# Point mutations in a nanobody against an LprI domain protein from Enhygromyxa salina

An exposed isoleucine lay at the centre of the helical site examined here, on the lysozyme inhibitor LprI N-terminal domain-containing protein of Enhygromyxa salina. The binder was a 118-residue nanobody. Binding was never measured, and all structures and outcomes below are computational predictions.

Target sequence: MTNRVSLSLALLLTTLTLTACGPSADDEAKMKEKMALETARAELMLNAPDCESLEVSLTEFKATNADKLASLDTWWVALGDGAKDKLIEANKAEWDRQSGAMIKASACSEALKAGL

Starting nanobody: QVQLQESGGGLVQAGGSLRLSCAASGTIDRFNSSGWYRQAPGKEREFVATIGDDGSTNYADSVKGRFTISRDNAKNTVYLQMNSLKPEDTAVYYCAVAVLKHELKSYWGQGTQVTVSS

Folding the sequences together gives this model.
């Protein structure tokens, strides 16, 4: 009797910890798509030879990807902060690369206004 | 909100050195990336140096080998060590930081004057 109660309690604790933790598989797939687009944008920022060419490429990127960006933004805005935090942590290297790209491009304020 | 305070600017002779500091304060745990920029009179603001969350650095070609960016995460402070200064380094130097929680945001300091006399 006591062994059965102890095993049941341990199983409940184990299942509760596992089921409490993750974003859905659909959320992970959308996060992959978000990271792919934002990495492509970061590449434009890191590799632009000057502010004028960056403005052109970011404007073009935004126009070309308008529907996907809008769809992913709607999904991202609706997501709870806890799920955002877990998705960001799972993609930390790509997520953090964006800040480096943005900071490098920050001298080009008109390009950032046009494309972001 | 995040506030940036630059310090360490001033007048220096060519060949000299200065160390700029940029302290971030406010409702921030830490910044993710940061950089230094400069604007000379009549010119557009230009990139000088950046440092990422992973410690990676980038430099404008005009300052490579002379300037070093670094950060102290415990103080939320970014530094620019400027050696072998030239008159063409004369500018207002600006610090910027990027904060990336759920959205990417950047913040700018007010600038500090660096004047290099020949």
């Amino acid at each position: 009797m006591t062994n059965r109660v102890s095993l049941s309690l341990a199983l409940l604790l184990t299942t509760l910890t596992l089921t409490a933790c993750g974003p859905s598989a659909d959320d992970e797939a959308k996060m992959k798509e978000k990271m792919a687009l934002e990495t492509a944008r970061a590449e434009l920022m890191l590799n632009a030879p000057d502010c004028e060419s960056l403005e052109v490429s970011l404007t073009e990127f935004k126009a070309t990807n308008a529907d996907k960006l809008a769809s992913l933004d709607t999904w991202w805005v609706a997501l709870g902060d806890g799920a955002k935090d877990k998705l960001i942590e799972a993609n930390k290297a790509e997520w953090d690369r964006q800040s480096g790209a943005m900071i490098k491009a920050s001298a080009c304020s008109e390009a950032l206004k046009a494309g972001l | 909100q995040v506030q940036l305070q630059e310090s360490g600017g001033g007048l220096v002779q060519a060949g000299g050195s200065l160390r700029l500091s940029c302290a971030a304060s406010g409702t921030i745990d830490r910044f993710n990336s940061s950089g230094w920029y400069r604007q000379a009179p009549g010119k557009e603001r230009e990139f000088v140096a950046t440092i990422g969350d992973d410690g990676s650095t980038n430099y404008a070609d005009s300052v490579k080998g002379r300037f070093t960016i670094s950060r102290d995460n415990a103080k939320n402070t970014v530094y620019l060590q400027m050696n072998s200064l030239k008159p063409e380094d004369t500018a207002v130097y600006y610090c910027a930081v990027a904060v990336l929680k759920h959205e990417l945001k950047s913040y700018w300091g007010q600038g500090t004057q660096v004047t290099v006399s020949s």

Numbering is sequential along each chain and follows no antibody scheme. Initially, the target's central I103 was surrounded by binder residues S33, Y37, T50 and A98. In the binder's CDR3, L100 and L104 covered target W95, S99 and M102, while H102 reached the stretch from target W76 to D85. The starting nanobody was the first running best, and mutations were carried forward only where stated.

## H102Q

The CDR3 mutation H102Q scored far below the starting design. Histidine had rested against target D81 and K84, hydrogen-bonding to D85 and, through its backbone, to W76. With glutamine the nanobody could not be placed reliably, suggesting that a flexible polar group was no substitute for the ring.

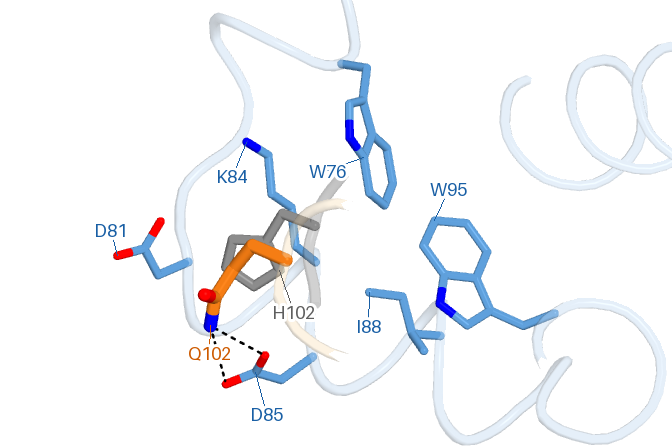
H102Q is shown with the old side chain in gray, the new one in orange, and target W76, D81, K84 and D85 in blue. The close-ups each come from a single predicted structure, whose polar contacts are dashed; the text counts only contacts that most of the models share.

## L104I

L104I, also in CDR3, ranked lower than the running best. Leucine had contacted target S99 and M102, whereas isoleucine met W95, Q98 and M102. Binder S33 and Y37 lost their hydrogen bonds to the helix, so branching near the backbone may have disturbed the surrounding fit.

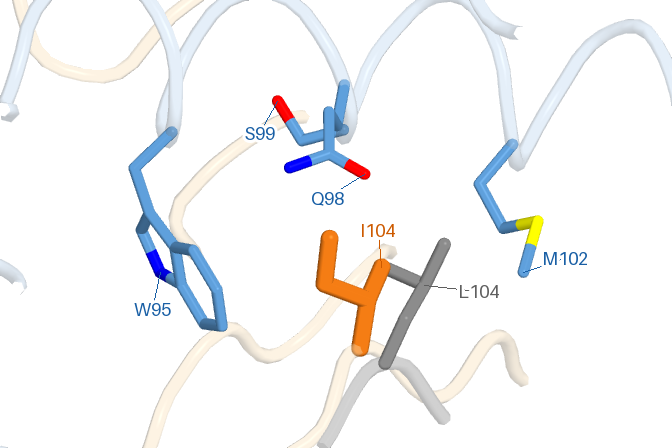
L104I is shown with target W95, Q98, S99 and M102.

## N32S

In CDR1, N32S underperformed in silico. Asparagine had grazed target D96 and S99, and serine grazed only S99. The neighbouring binder residue S33 lost its hydrogen bonds to target S99 and G100, which pointed to an indirect role for N32 in positioning the loop.

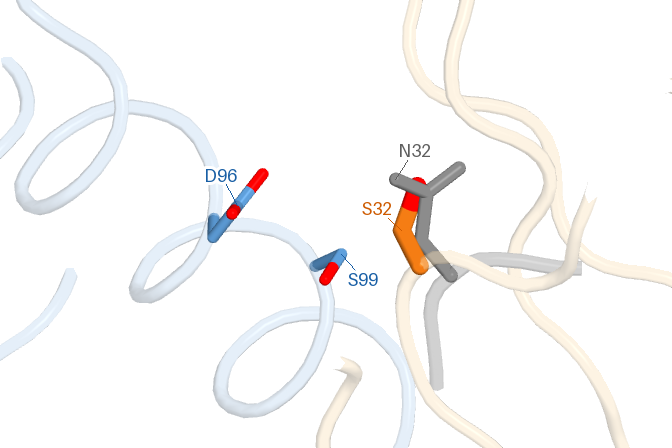
N32S appears beside target D96 and S99.

## T50D

The CDR2 mutation T50D scored about level with the running best and was not retained. Threonine had lain against target I103 and K104, while aspartate made no persistent contact. New hydrogen bonds from binder N32 and W108 may have offset those lost by S33 and Y37.

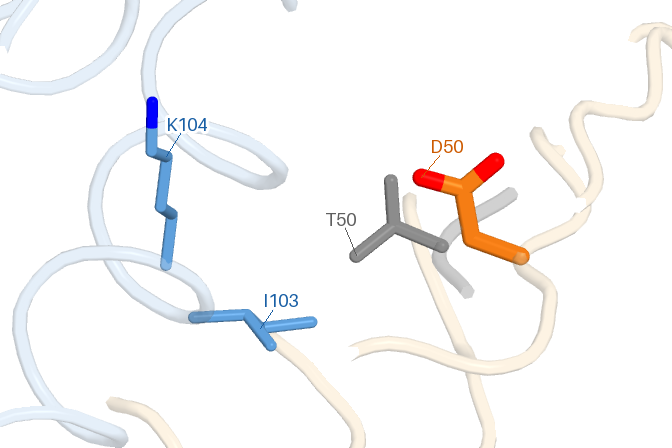
T50D is drawn with target I103 and K104.

## H102Y

With H102Y in CDR3, the modelled interaction became stronger. Tyrosine preserved the hydrogen bonds to target W76 and D85 and the packing against D81 and K84, and added packing against D85 and I88. Its larger ring probably reached more nonpolar surface while still offering a donor to the carboxylate. This design became the running best.

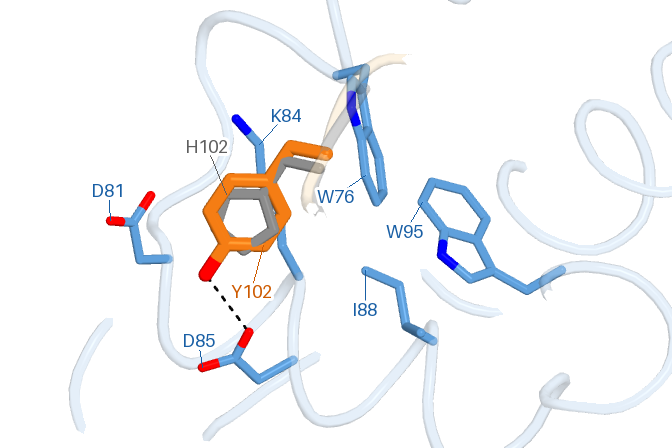
H102Y is shown among target W76, D81, K84, D85 and I88.

## N32D

Added to H102Y, the CDR1 mutation N32D was far inferior by the score. Asparagine had only brushed target S99, yet aspartate left the complex without a dependable arrangement. Repulsion was a possible cause, since target D96 was nearby and had already been close to binder D53 at the start.

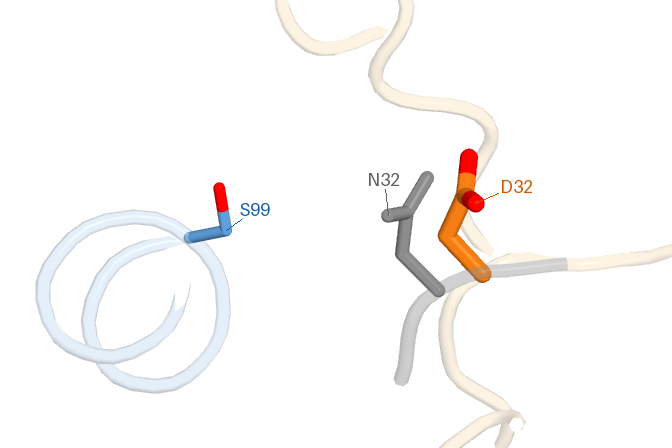
N32D is shown with target S99.

## L104F

L104F scored below the running best. In this background the CDR3 leucine touched target Q98, S99 and M102, of which phenylalanine kept only M102. The rigid ring apparently followed the helix surface less well.

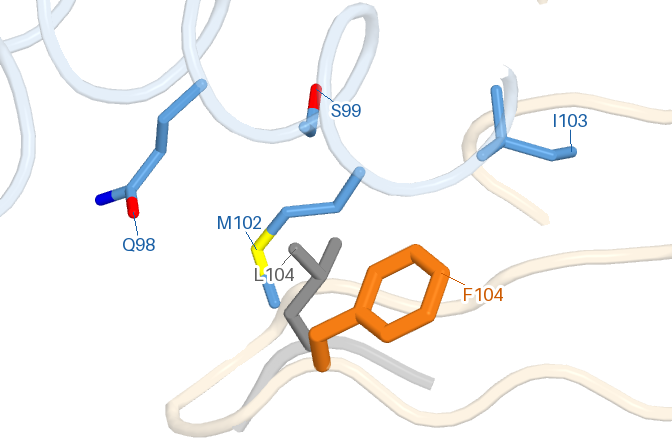
L104F appears with target Q98, S99, M102 and I103.

## L104P

Proline at the same position, L104P, ranked far lower than the running best. It too retained only target M102, and binder S33 lost both its hydrogen bonding and its packing against target I103. The constrained backbone may have distorted CDR3 enough to affect CDR1.

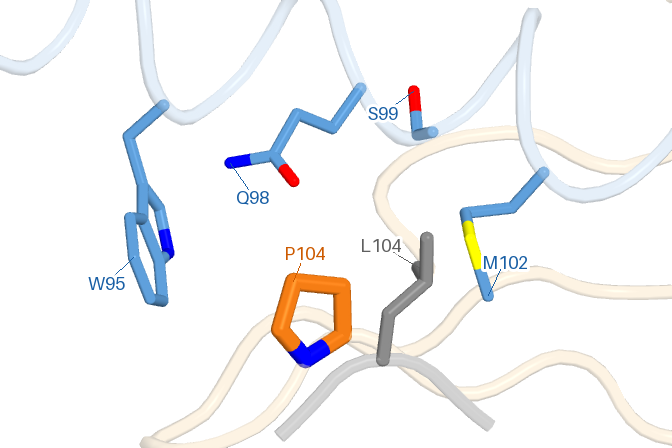
L104P is drawn with target W95, Q98, S99 and M102.

## G52N

G52N in CDR2 outperformed the running best in silico and was carried forward with H102Y. Glycine had made no lasting contact, and asparagine only skimmed target G100. So marginal a contact did not explain the gain.

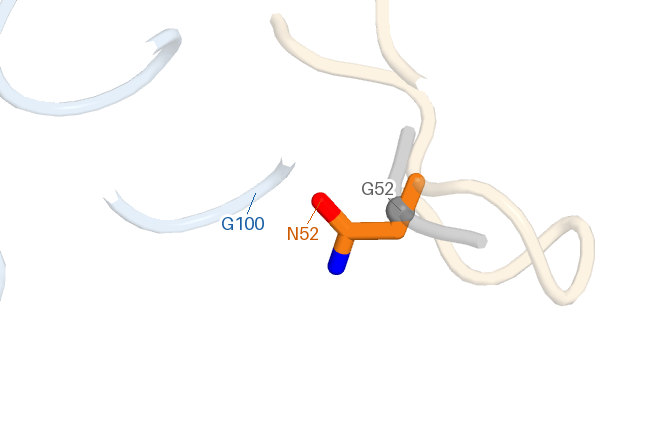
G52N is shown beside target G100.

## N32D in the H102Y/G52N background

Repeated on the new running best, N32D again scored far lower. This time aspartate settled against target I103, replacing asparagine's faint contact with S99, while binder S33 and T50 lost their packing on that isoleucine. A carboxylate was presumably a poor partner for this hydrophobic side chain.

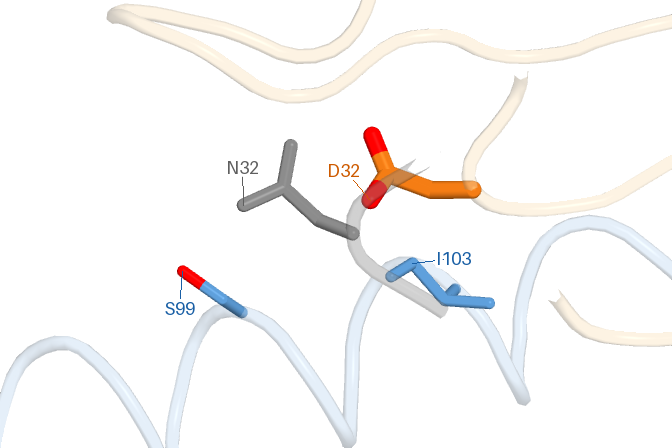
N32D appears with target S99 and I103.

## A96Y

At the base of CDR3, A96Y made the modelled interaction much weaker. Alanine had scarcely reached target I103 and S106. Tyrosine pressed against both and against M102, whose backbone it also hydrogen-bonded. These added contacts did not account for the decline, although the ring may have crowded a space suited to a small residue.

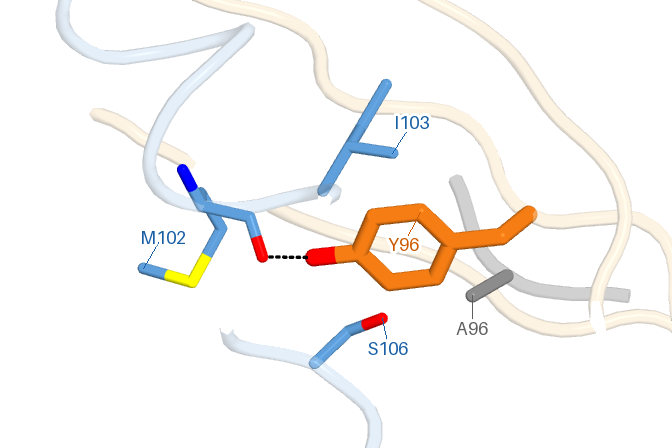
A96Y is shown with target M102, I103 and S106.

## L104D

The L104D design fell far below the running best. Leucine's packing across target Q98, S99 and M102 gave way to a complex that could not be modelled with confidence. A short, charged side chain was probably unable to cover the nonpolar methionine.

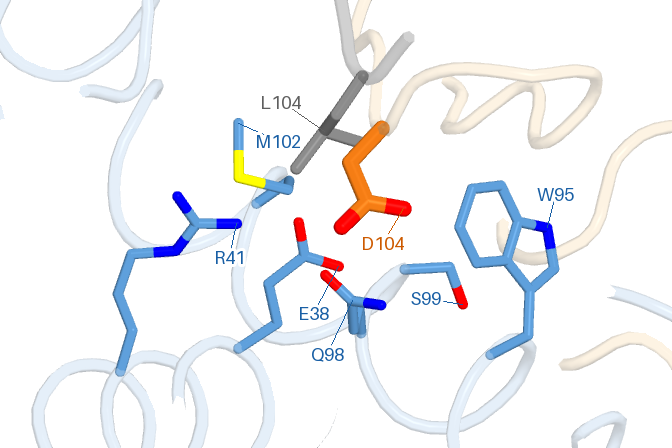
L104D is drawn with target residues including W95, Q98, S99 and M102.

## S34D

S34D in CDR1 underperformed by a wide margin in silico. Serine had lightly touched target I103, whereas aspartate had no stable target contact. The contact changes were modest, and the penalty may instead have come from placing a charge near the nanobody's core and the hydrophobic centre of the site.

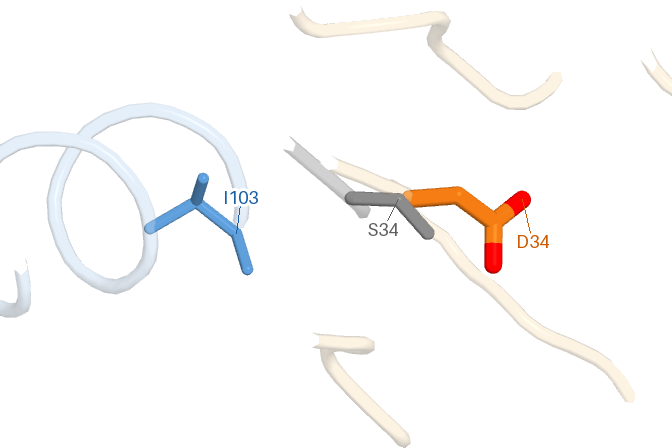
S34D is shown beside target I103.

## K105M

The CDR3 mutation K105M ranked far lower than the running best. Lysine had not consistently touched the target, but methionine packed against target S106 and the nanobody shifted. Binder S33 lost its hold on target S99 and G100, so the new contact seemingly came at the expense of the original fit.

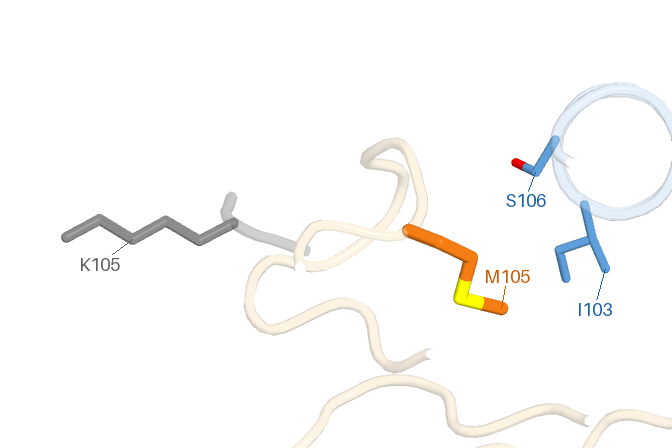
K105M appears with target I103 and S106, with the old binder superimposed on the new pose.

## Y102L

Y102L was markedly inferior by the score. The CDR3 tyrosine had spanned target D81, K84, D85 and I88, and leucine yielded no reliable placement. Lacking both a ring and a donor for target D85, it suggested that hydrophobicity alone was insufficient here.

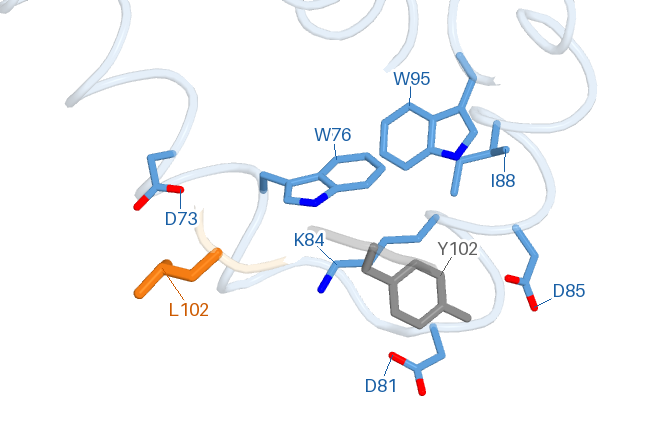
Y102L is overlaid on the earlier design's pose, with target residues including W76, K84, D85 and I88.

## Y102M

Y102M also scored far below the running best. Methionine, though longer and more flexible than leucine, gave no trustworthy pose in which to compare tyrosine's contacts. Together with the glutamine and leucine results, this implied a preference for an aromatic side chain able to hydrogen-bond.

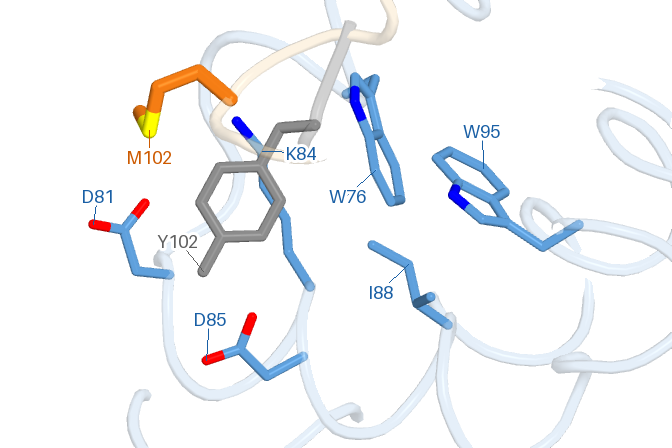
Y102M is shown among target W76, D81, K84, D85 and I88.

## L104I in the H102Y/G52N background

On its second appearance, L104I again weakened the modelled interaction. Isoleucine kept target Q98 and M102 but gave up S99, and binder S33 no longer packed against target I103. Gains elsewhere, including a salt bridge between binder D53 and target K92, evidently did not compensate.

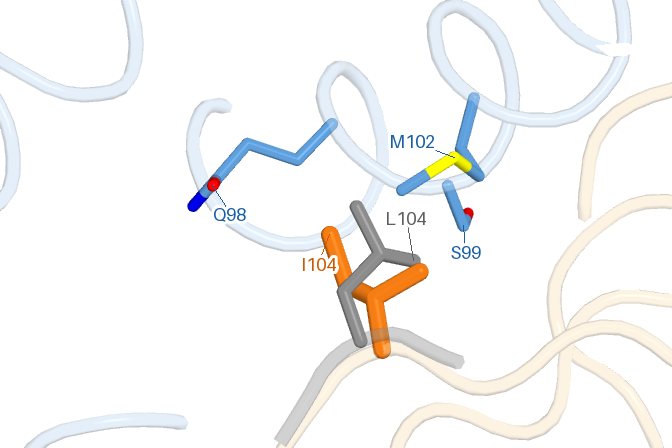
L104I is drawn with target Q98, S99 and M102.

## L104V

L104V ranked far below the running best. Like isoleucine, valine held target Q98 and M102 but lost S99, although binder L100 now contacted that serine. Valine is branched in the same way but shorter, which may explain its larger penalty.

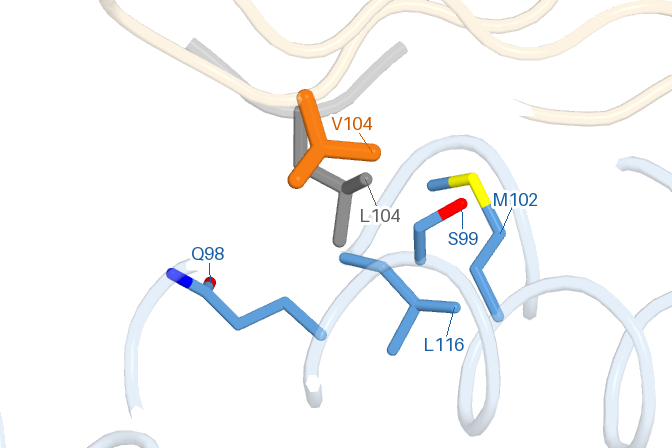
L104V appears with target Q98, S99, M102 and L116.

## T50A

T50A in CDR2 was superior to the running best by the score and was retained. Threonine had packed against target I103, which alanine hardly touched. No new contact explained the improvement, but the smaller side chain may have eased crowding or avoided burying a hydroxyl.

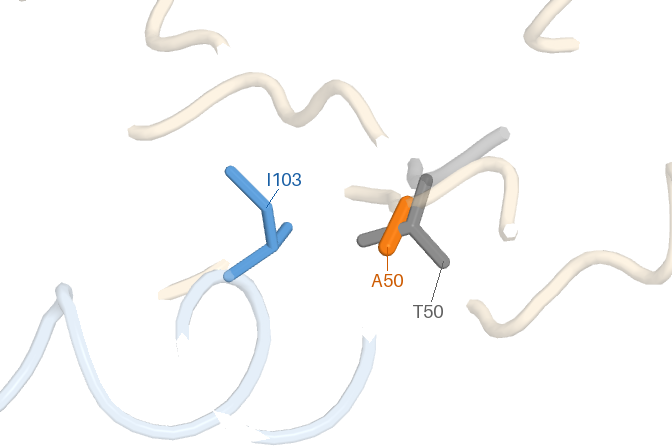
T50A is shown beside target I103.

## The T50A/G52N/H102Y design

The best design overall combined T50A, G52N and H102Y. It scored far above the starting nanobody, and its interface was predicted with confidence.

Final nanobody: QVQLQESGGGLVQAGGSLRLSCAASGTIDRFNSSGWYRQAPGKEREFVAAINDDGSTNYADSVKGRFTISRDNAKNTVYLQMNSLKPEDTAVYYCAVAVLKYELKSYWGQGTQVTVSS

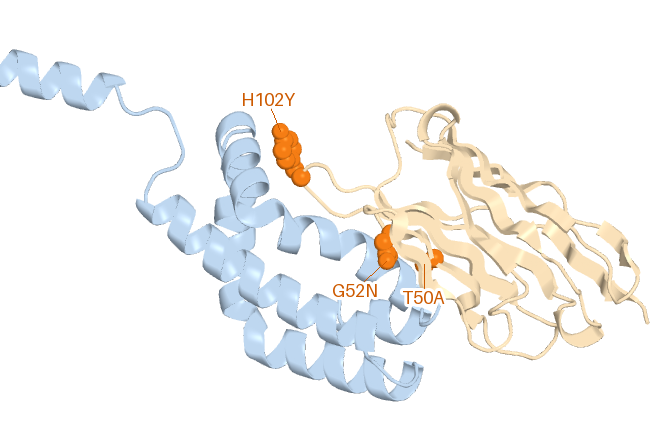
The final complex is shown with the target in pale blue, the binder in pale orange, and the side chains changed by T50A, G52N and H102Y as orange spheres.

The predictions favored an interface carried by two CDR3 side chains. At binder position 102, the preference was for an aromatic hydrogen-bond donor, best supplied by tyrosine, which bonded to target D85 and reached I88. At position 104, leucine spanned target Q98, S99 and M102, and every replacement either lost the S99 packing or gave no reliable complex. Binder S33, Y37 and A98 met the helix around target I103, with F47, L100 and W108 on its flanks, although these residues were never varied.

Around this core, the predictions favored alanine at binder position 50 and asparagine at 52, and keeping N32, S34, A96 and K105 despite their slight or absent contacts. They disfavored aspartate at 32, 34 and 104, proline at 104, a bulky ring at 96 and methionine at 105. Added contact was not sufficient for a stronger modelled interaction, and designs that broke the hydrogen bonds of binder S33 never ranked higher.